# Tuning a minibinder against a glutaredoxin domain-containing protein

The target is a glutaredoxin domain-containing protein.

Target sequence: MRFLLKGFRNGLGAIIAFISWIVPVSKVKRTSEQQHKVDKETINIELYQFFGCPFCIKTRRMIKRLNLHIITRNAQTIGSKFRDEIQRETGKVQVPCLKITNGDEVQWMFESNEISTYLNKHFR

Starting minibinder: DEEIIILIEFIQQIIDDLNIIIDIFDDYDDAAEEKEEEGESEEERRMRRFVRRIKSRLRIIISILRRIKSILIAQLQ

Here is the predicted structure of the unmutated complex.
């Protein structure tokens, strides 16, 4: 039973990825000065994600809509640097996840809805 | 009980995926709203109606899935 449910969910994820590829994202408009300020404010934010994960697709579309230049990290590949890091630092490999670095302090923000709220509040 | 919980989680995952599809189509509507202010062709109007229809049908499916989820939750009690 679980194997069949997972197969169905993966197929739906592929459909979402296809629709996302076809439908463009309308970006917010900013002056060059405003965009420079946003780029400086997001320099310490990194998105840990799986390419085909529906919630990651949603998060990437929001980042694109807000015209943010956030670094993305592929946490999908077993044994990779970024997957090992998120497992070590948080005890789980859960994506989408923002790594927000503030000096020596690192915040890991999980849950796509929380990430969306944060990004909309700070960088609209 | 474990099987019911698995089904509840699966249904929720499907609901989440369908809402993401609706969100993507909302991006289309935002772009079309901007173009409507500048003038819109008949072909673009037909596409907007098509997108609205798809979103409406997806919302109906989500509503049905939420009802099924509620029934399954009630069986755990």
């Amino acid at each position: 039973m679980r194997f069949l449910l997972k197969g169905f969910r993966n197929g739906l994820g592929a459909i979402i990825a296809f629709i996302s590829w076809i439908v463009p994202v309308s970006k917010v408009k900013r002056t060059s000065e405003q965009q420079h300020k946003v780029d400086k404010e997001t320099i310490n934010i990194e998105l840990y994600q799986f390419f085909g994960c529906p919630f990651c697709i949603k998060t990437r579309r929001m980042i694109k809509r807000l015209n943010l230049h956030i670094i993305t990290r592929n946490a999908q590949t077993i044994g990779s640097k970024f997957r090992d890091e998120i497992q070590r630092e948080t005890g789980k490999v859960q994506v989408p996840c923002l790594k927000i670095t503030n000096g020596d302090e690192v915040q890991w923000m999980f849950e796509s809805n929380e990430i969306s709220t944060y990004l909309n509040k700070h960088f609209r | 009980d474990e099987e019911i919980i698995i089904l509840i989680e699966f249904i929720q995952q499907i609901i989440d995926d369908l809402n993401i599809i609706i969100d993507i189509f909302d991006d289309y509507d935002d772009a079309a709203e901007e173009k409507e202010e500048e003038g819109e062709s008949e072909e673009e109007r037909r596409m907007r109606r098509f997108v609205r229809r798809i979103k409406s049908r997806l919302r109906i499916i989500i509503s049905i899935l939420r009802r099924i989820k509620s029934i399954l939750i009630a069986q755990l009690q």

All structures and binding effects here were predicted by scoring modelled interfaces, not measured.

## Step 1: I6F/D16L/I24Y/E34D

The variant ranked far lower than the start and could not be placed reliably on the target. Binder I24 had nestled among target I19, S20, V23 and R61, where a tyrosine may have been too bulky, though any of the substitutions could have contributed.

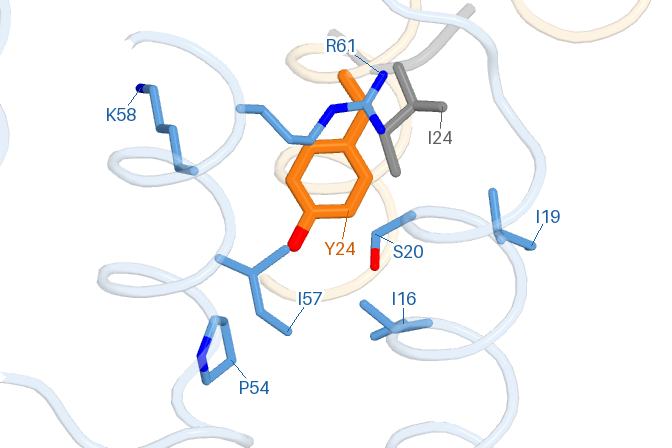
I24Y near target I19, S20 and R61, with the old side chain gray, the new one orange and target residues blue. Each close-up shows one of several predicted models, with close polar atoms joined by dashes; the discussion ignores those that don't recur across predictions.

## Step 2: Y28G/A31V

The modelled interface improved, making this the current lead. Binder A31 had only grazed target S26, whereas valine rested against the target's P24, V25 and S26 loop, and binder D27 also reached target V25. The extra nonpolar surface plausibly helped, though removing the bulky, scarcely engaged binder Y28 may have mattered too.

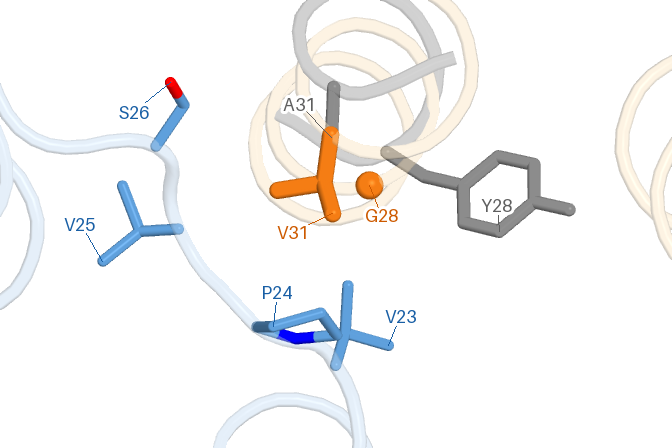
A31V and Y28G beside target V23, P24, V25 and S26.

## Step 3: D17I/I21V/I24Q/V31F

A large predicted loss followed, with no dependable binding mode. Isoleucine could not keep binder D17's salt bridge to target R9, and glutamine put a polar group where binder I24 had met target I19 and V23. Neither effect was isolated.

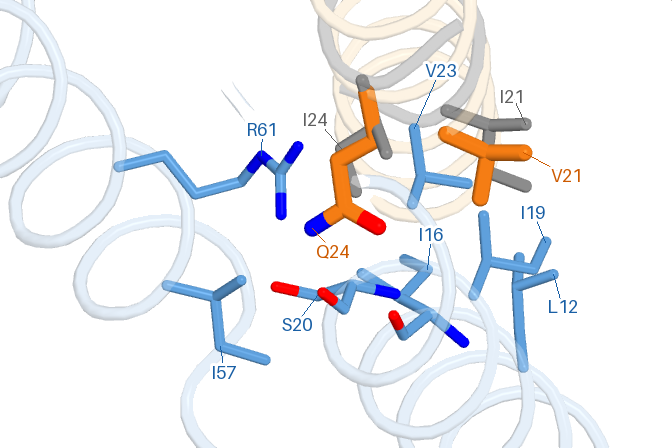
I24Q and I21V laid onto the earlier pose, near target I16, I19 and V23.

## Step 4: Q13Y/G28E

This pair was far inferior by the score. Binder Y13 still touched target R9 but lost glutamine's hydrogen bond, while binder E28 formed a salt bridge with target R61. The pose shifted, separating binder D17 from target L12 and I16, and binder D16 from target F55. The new ion pair apparently could not compensate.

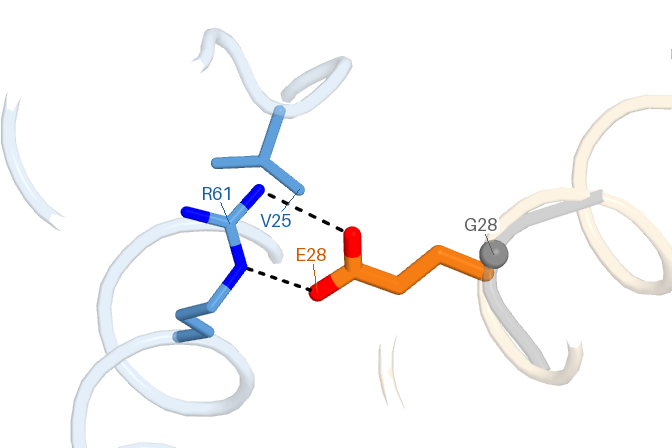
G28E near target V25 and R61, with the old binder laid onto the new pose.

## Step 5: I14V/I21M

Predicted binding was greatly reduced. The shorter binder V14 kept target F8 but lost L12, and binder M21 met target I16 and I19 just as isoleucine had. Binder D27 also left target V25. These modest differences hardly explained so large a drop.

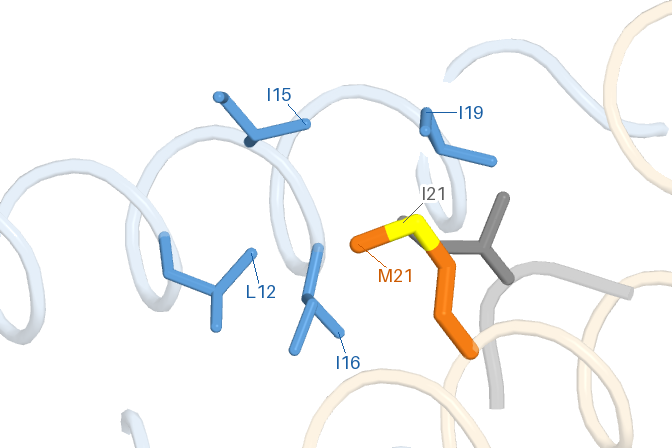
I21M among target L12, I15, I16 and I19.

## Step 6: I14V/D17R/D23K/V31E

The design ranked far lower, and its placement was uncertain. It put positive charges on the binder where acids had faced target R9 and K58, and an acid in place of the loop-contacting valine. Repulsion was a plausible contributor.

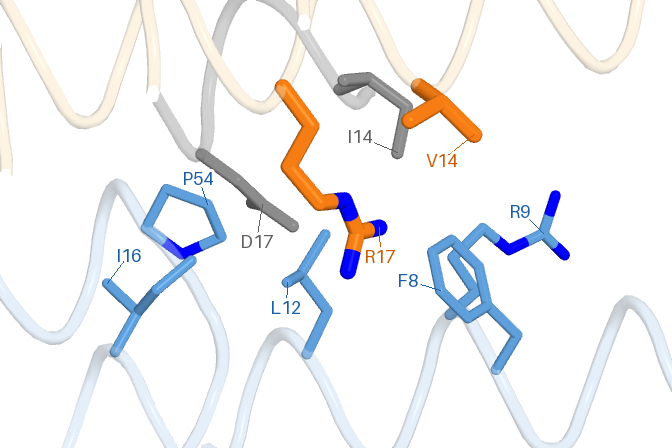
D17R and I14V near target F8, R9 and L12.

## Step 7: I24Y/V31L

The modelled interface deteriorated sharply, leaving no trustworthy pose. Both substitutions enlarged binder side chains already in contact with the target, around V23 and the P24 loop, so crowding was possible. I24Y again accompanied a large loss, again with another change present.

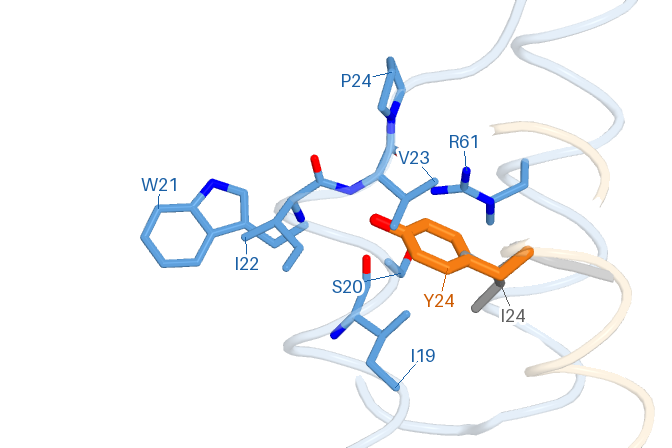
I24Y laid onto the earlier pose, near target I19, S20, V23 and R61.

## Step 8: I5R/G28L

Predicted binding was essentially unchanged, so the current lead stayed. Binder position 5 made no lasting target contact with either side chain. Binder L28 leaned on target V23 and P24, but binder D27 lost target V25, perhaps an even trade.

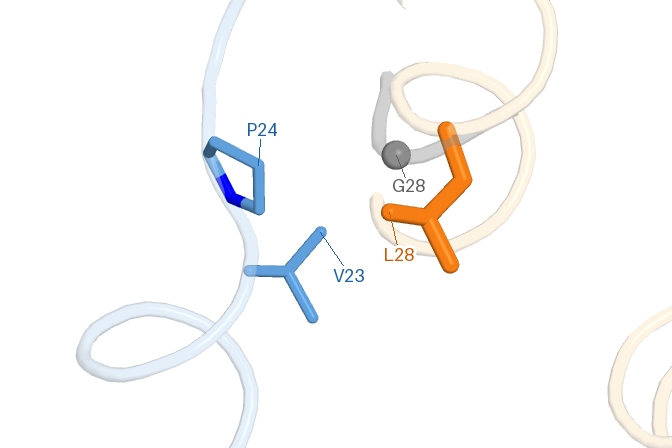
G28L beside target V23 and P24.

## Step 9: I21M/E34K

The result was a large predicted loss, without a reliable pose. In the current lead, binder E34 hydrogen-bonded to target S26 and binder I21 touched target I16 and I19. Reversing a charge near a basic target surface may have hurt, but the methionine could not be ruled out.

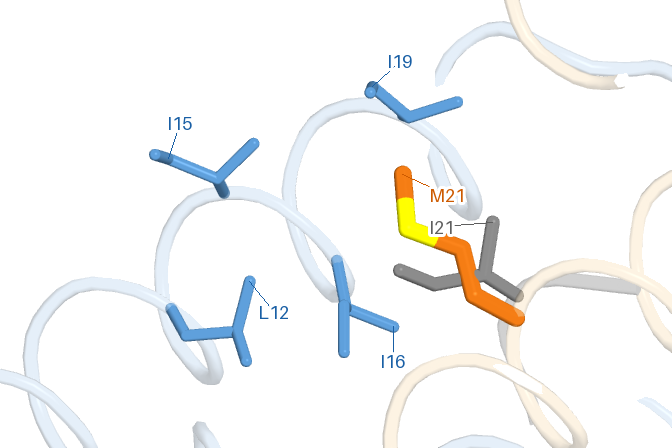
I21M near target L12, I15, I16 and I19.

## Step 10: I21F/D23S/V31I/E34D

This set ranked far lower. The pose moved, with binder F21 leaving target I19 and reaching P54 and I57, possibly to accommodate its ring. Binder S23 hydrogen-bonded to target K58, but binder I31 only brushed target S26 and the shorter binder D34 lost its hold there.

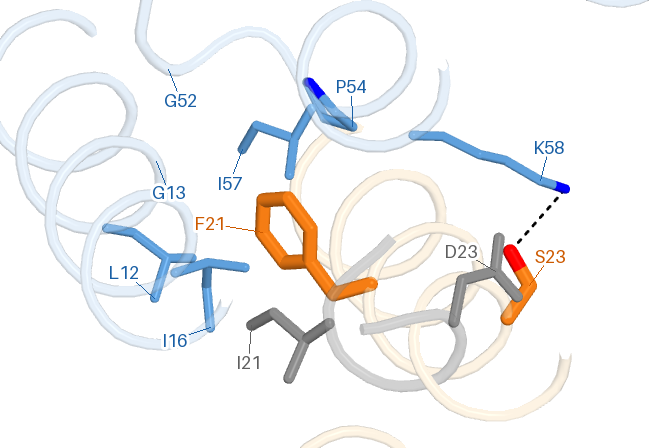
I21F and D23S near target I16, P54, I57 and K58.

## Step 11: D23E/D30E

Predicted binding improved, and this became the current lead. Each acid grew by one methylene. Binder D23 had been only marginally in contact with target K58 in the previous lead, while E23 lay along it and formed a salt bridge. Binder E30 kept the bridge to target R65 and added contact with target S26. Longer reach with the same charge probably suited this basic patch.

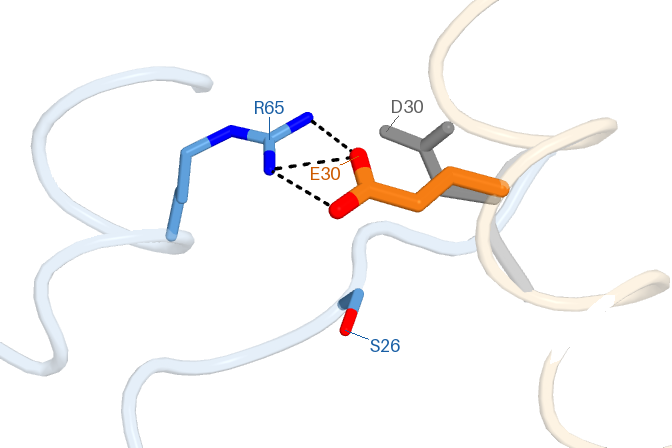
D30E beside target S26 and R65.

## Step 12: E2L/Q13G/I14V/I21M

The variant was superior by the score and took over as the current lead. Binder G13 gave up the hydrogen bond to target R9, while binder F10 gained contact with that arginine. Binder M21 touched target I19 as well as I16, binder V14 lost target L12, and binder L2 skimmed target R2.

I14V/I21M had ranked far lower in step 5, so its effect seemed to depend on the surrounding sequence. The contacts did not clearly explain the reversal.

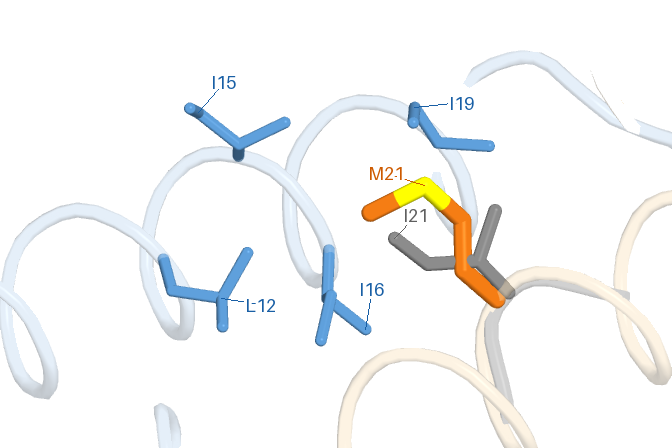
I21M alongside target L12, I15, I16 and I19.

## Step 13: E3M/I5R

The ranking stayed about level, and the pair was not kept. Neither binder position engaged the target steadily before or after, which probably explained the tolerance.

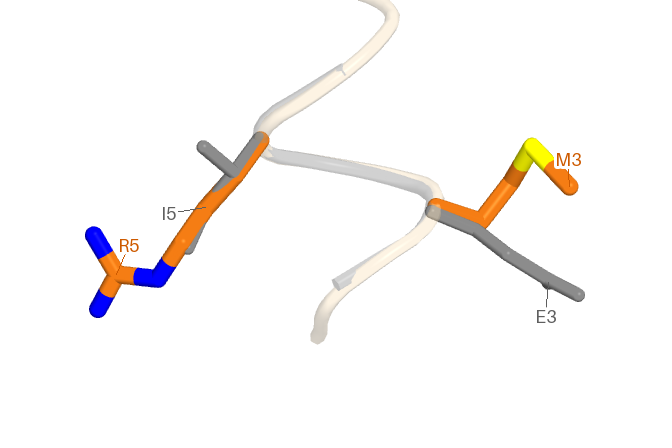
E3M and I5R, with no target residue close enough to be drawn.

## Step 14: I6R/D27N/G28V/E34K

The modelled interface deteriorated. Binder R6 brought a like charge close to target R2, and binder N27 offered only a hydrogen bond to target R61, where aspartate had bridged both R61 and R65. Binder V28 met target V23 and binder K34 still bonded to target S26, but binder V31 lost target P24 and V25. Poorer charge matching likely contributed.

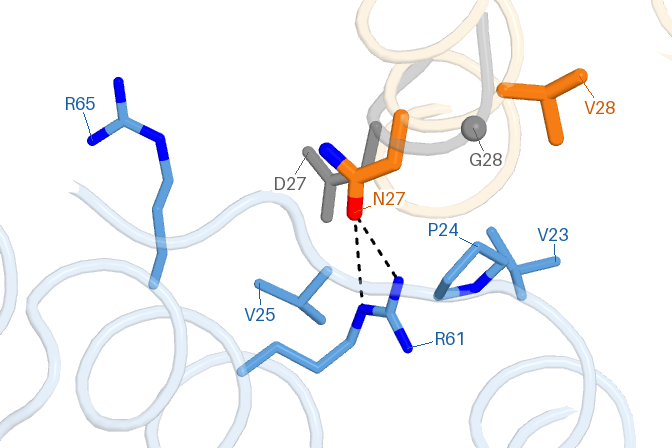
D27N and G28V near target V23, R61 and R65.

## Step 15: E23V/V31N

These substitutions were inferior by the score. Binder V23 could not form the salt bridge to target K58. Binder N31 hydrogen-bonded to the backbone of target P24 but gave up valine's broader fit against the loop. Both changes undid features of earlier gains.

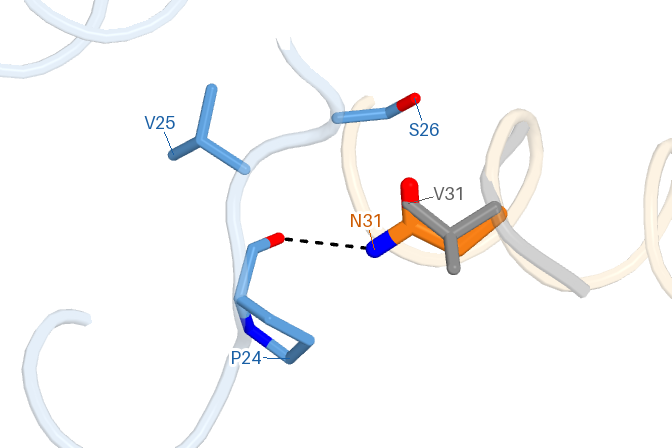
V31N beside target P24, V25 and S26.

## Step 16: G13K/I24E

Predicted binding fell steeply, and no pose was credible. Lysine at binder position 13 may have repelled target R9. Glutamate at position 24, despite nearby target R61, may have been a poor replacement for isoleucine against target I19 and V23.

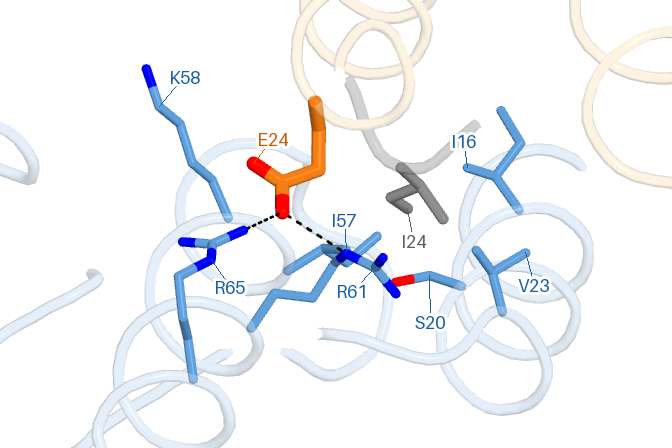
I24E near target S20, V23, K58 and R61.

## Step 17: F10T/D17N

This variant ranked lower. Binder T10 retained target L5 but lost the ring's contacts with target F8 and R9. Binder N17 still met target L12, I16 and P54 but lacked the salt bridge to R9, preserving shape without charge. Either loss could have accounted for the decline.

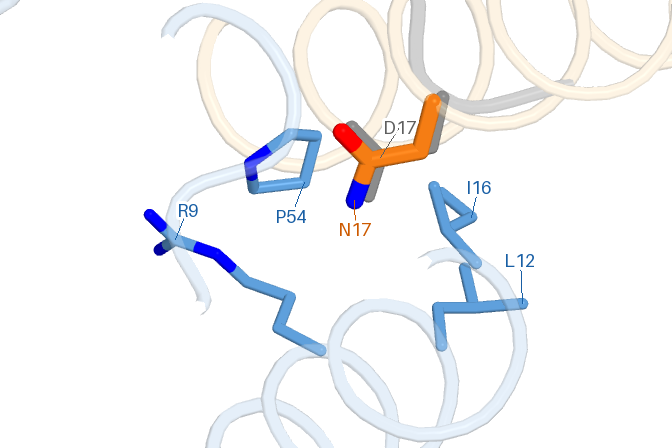
D17N among target R9, L12, I16 and P54.

## Step 18: I24G/V31I

The pair brought a large predicted loss. Binder G24 had no side chain to fill isoleucine's site, and in a shifted pose its backbone hydrogen-bonded to target R61 and R65. Binder I31 left the loop and just reached target R124. The helix seemed to have lost its register.

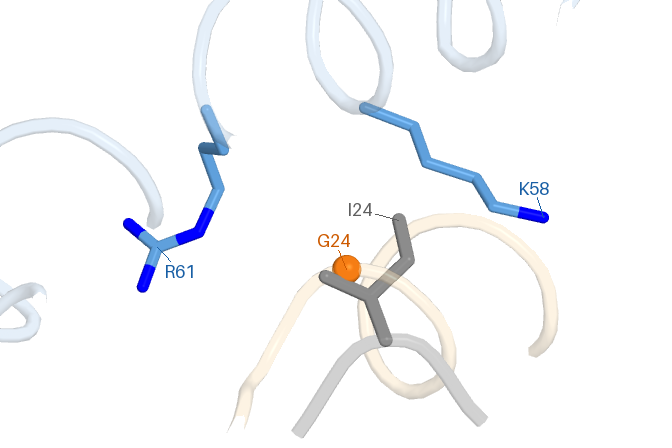
I24G near target K58 and R61, with the old binder laid onto the new pose.

## Step 19: F10V/D17V

The design was far inferior by the score. Binder V10 made no sustained target contact, and binder V17 kept target L12 and P54 but lost I16 and the R9 salt bridge. The larger drop than in step 17 was consistent with more contact being lost at the same positions.

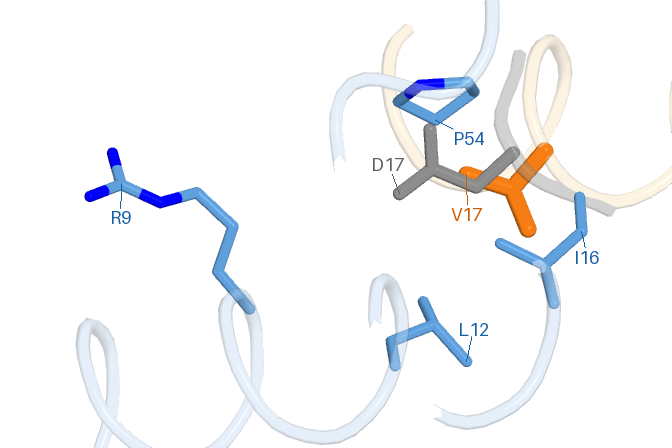
D17V near target R9, L12, I16 and P54.

## What the predictions favor

The best design came from step 12. It carried E2L/Q13G/I14V/I21M/D23E/Y28G/D30E/A31V, ranked far higher than the start and had a confidently predicted interface.

Final minibinder: DLEIIILIEFIQGVIDDLNIMIEIFDDGDEVAEEKEEEGESEEERRMRRFVRRIKSRLRIIISILRRIKSILIAQLQ

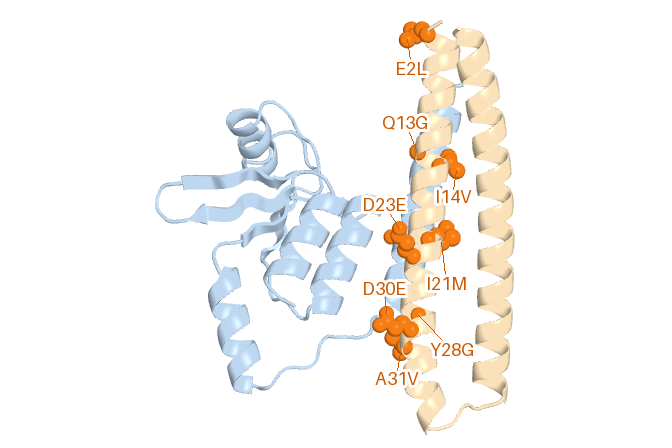
The final complex, with the target pale blue, the binder pale orange and side chains that differ from the start as orange spheres.

Substitutions always came in groups, so preferences at single positions remain inferences.

The predictions favor one binder helix that combines fitted hydrophobic residues with acids. On the nonpolar side, binder F10 covered target L5, F8 and R9, binder I20 met target P54, F55 and K58, and binder M21 met target I16 and I19. Binder I24 sat among target I19, S20, V23 and R61, and every variant replacing it ranked far lower. Valine appeared the best size at binder position 31 for the target's P24 to S26 loop.

The favored acids were binder D17 for target R9, binder E23 for target K58, binder D27 for target R61 and R65, and binder E30 for target R65. Binder positions 3 and 5 appeared tolerant, and position 28 accepted glycine or leucine.

The predictions argue against neutralizing those salt bridges, facing the target's arginines and lysines with positive charges, shrinking binder F10, or changing the size or polarity of binder I24 and V31.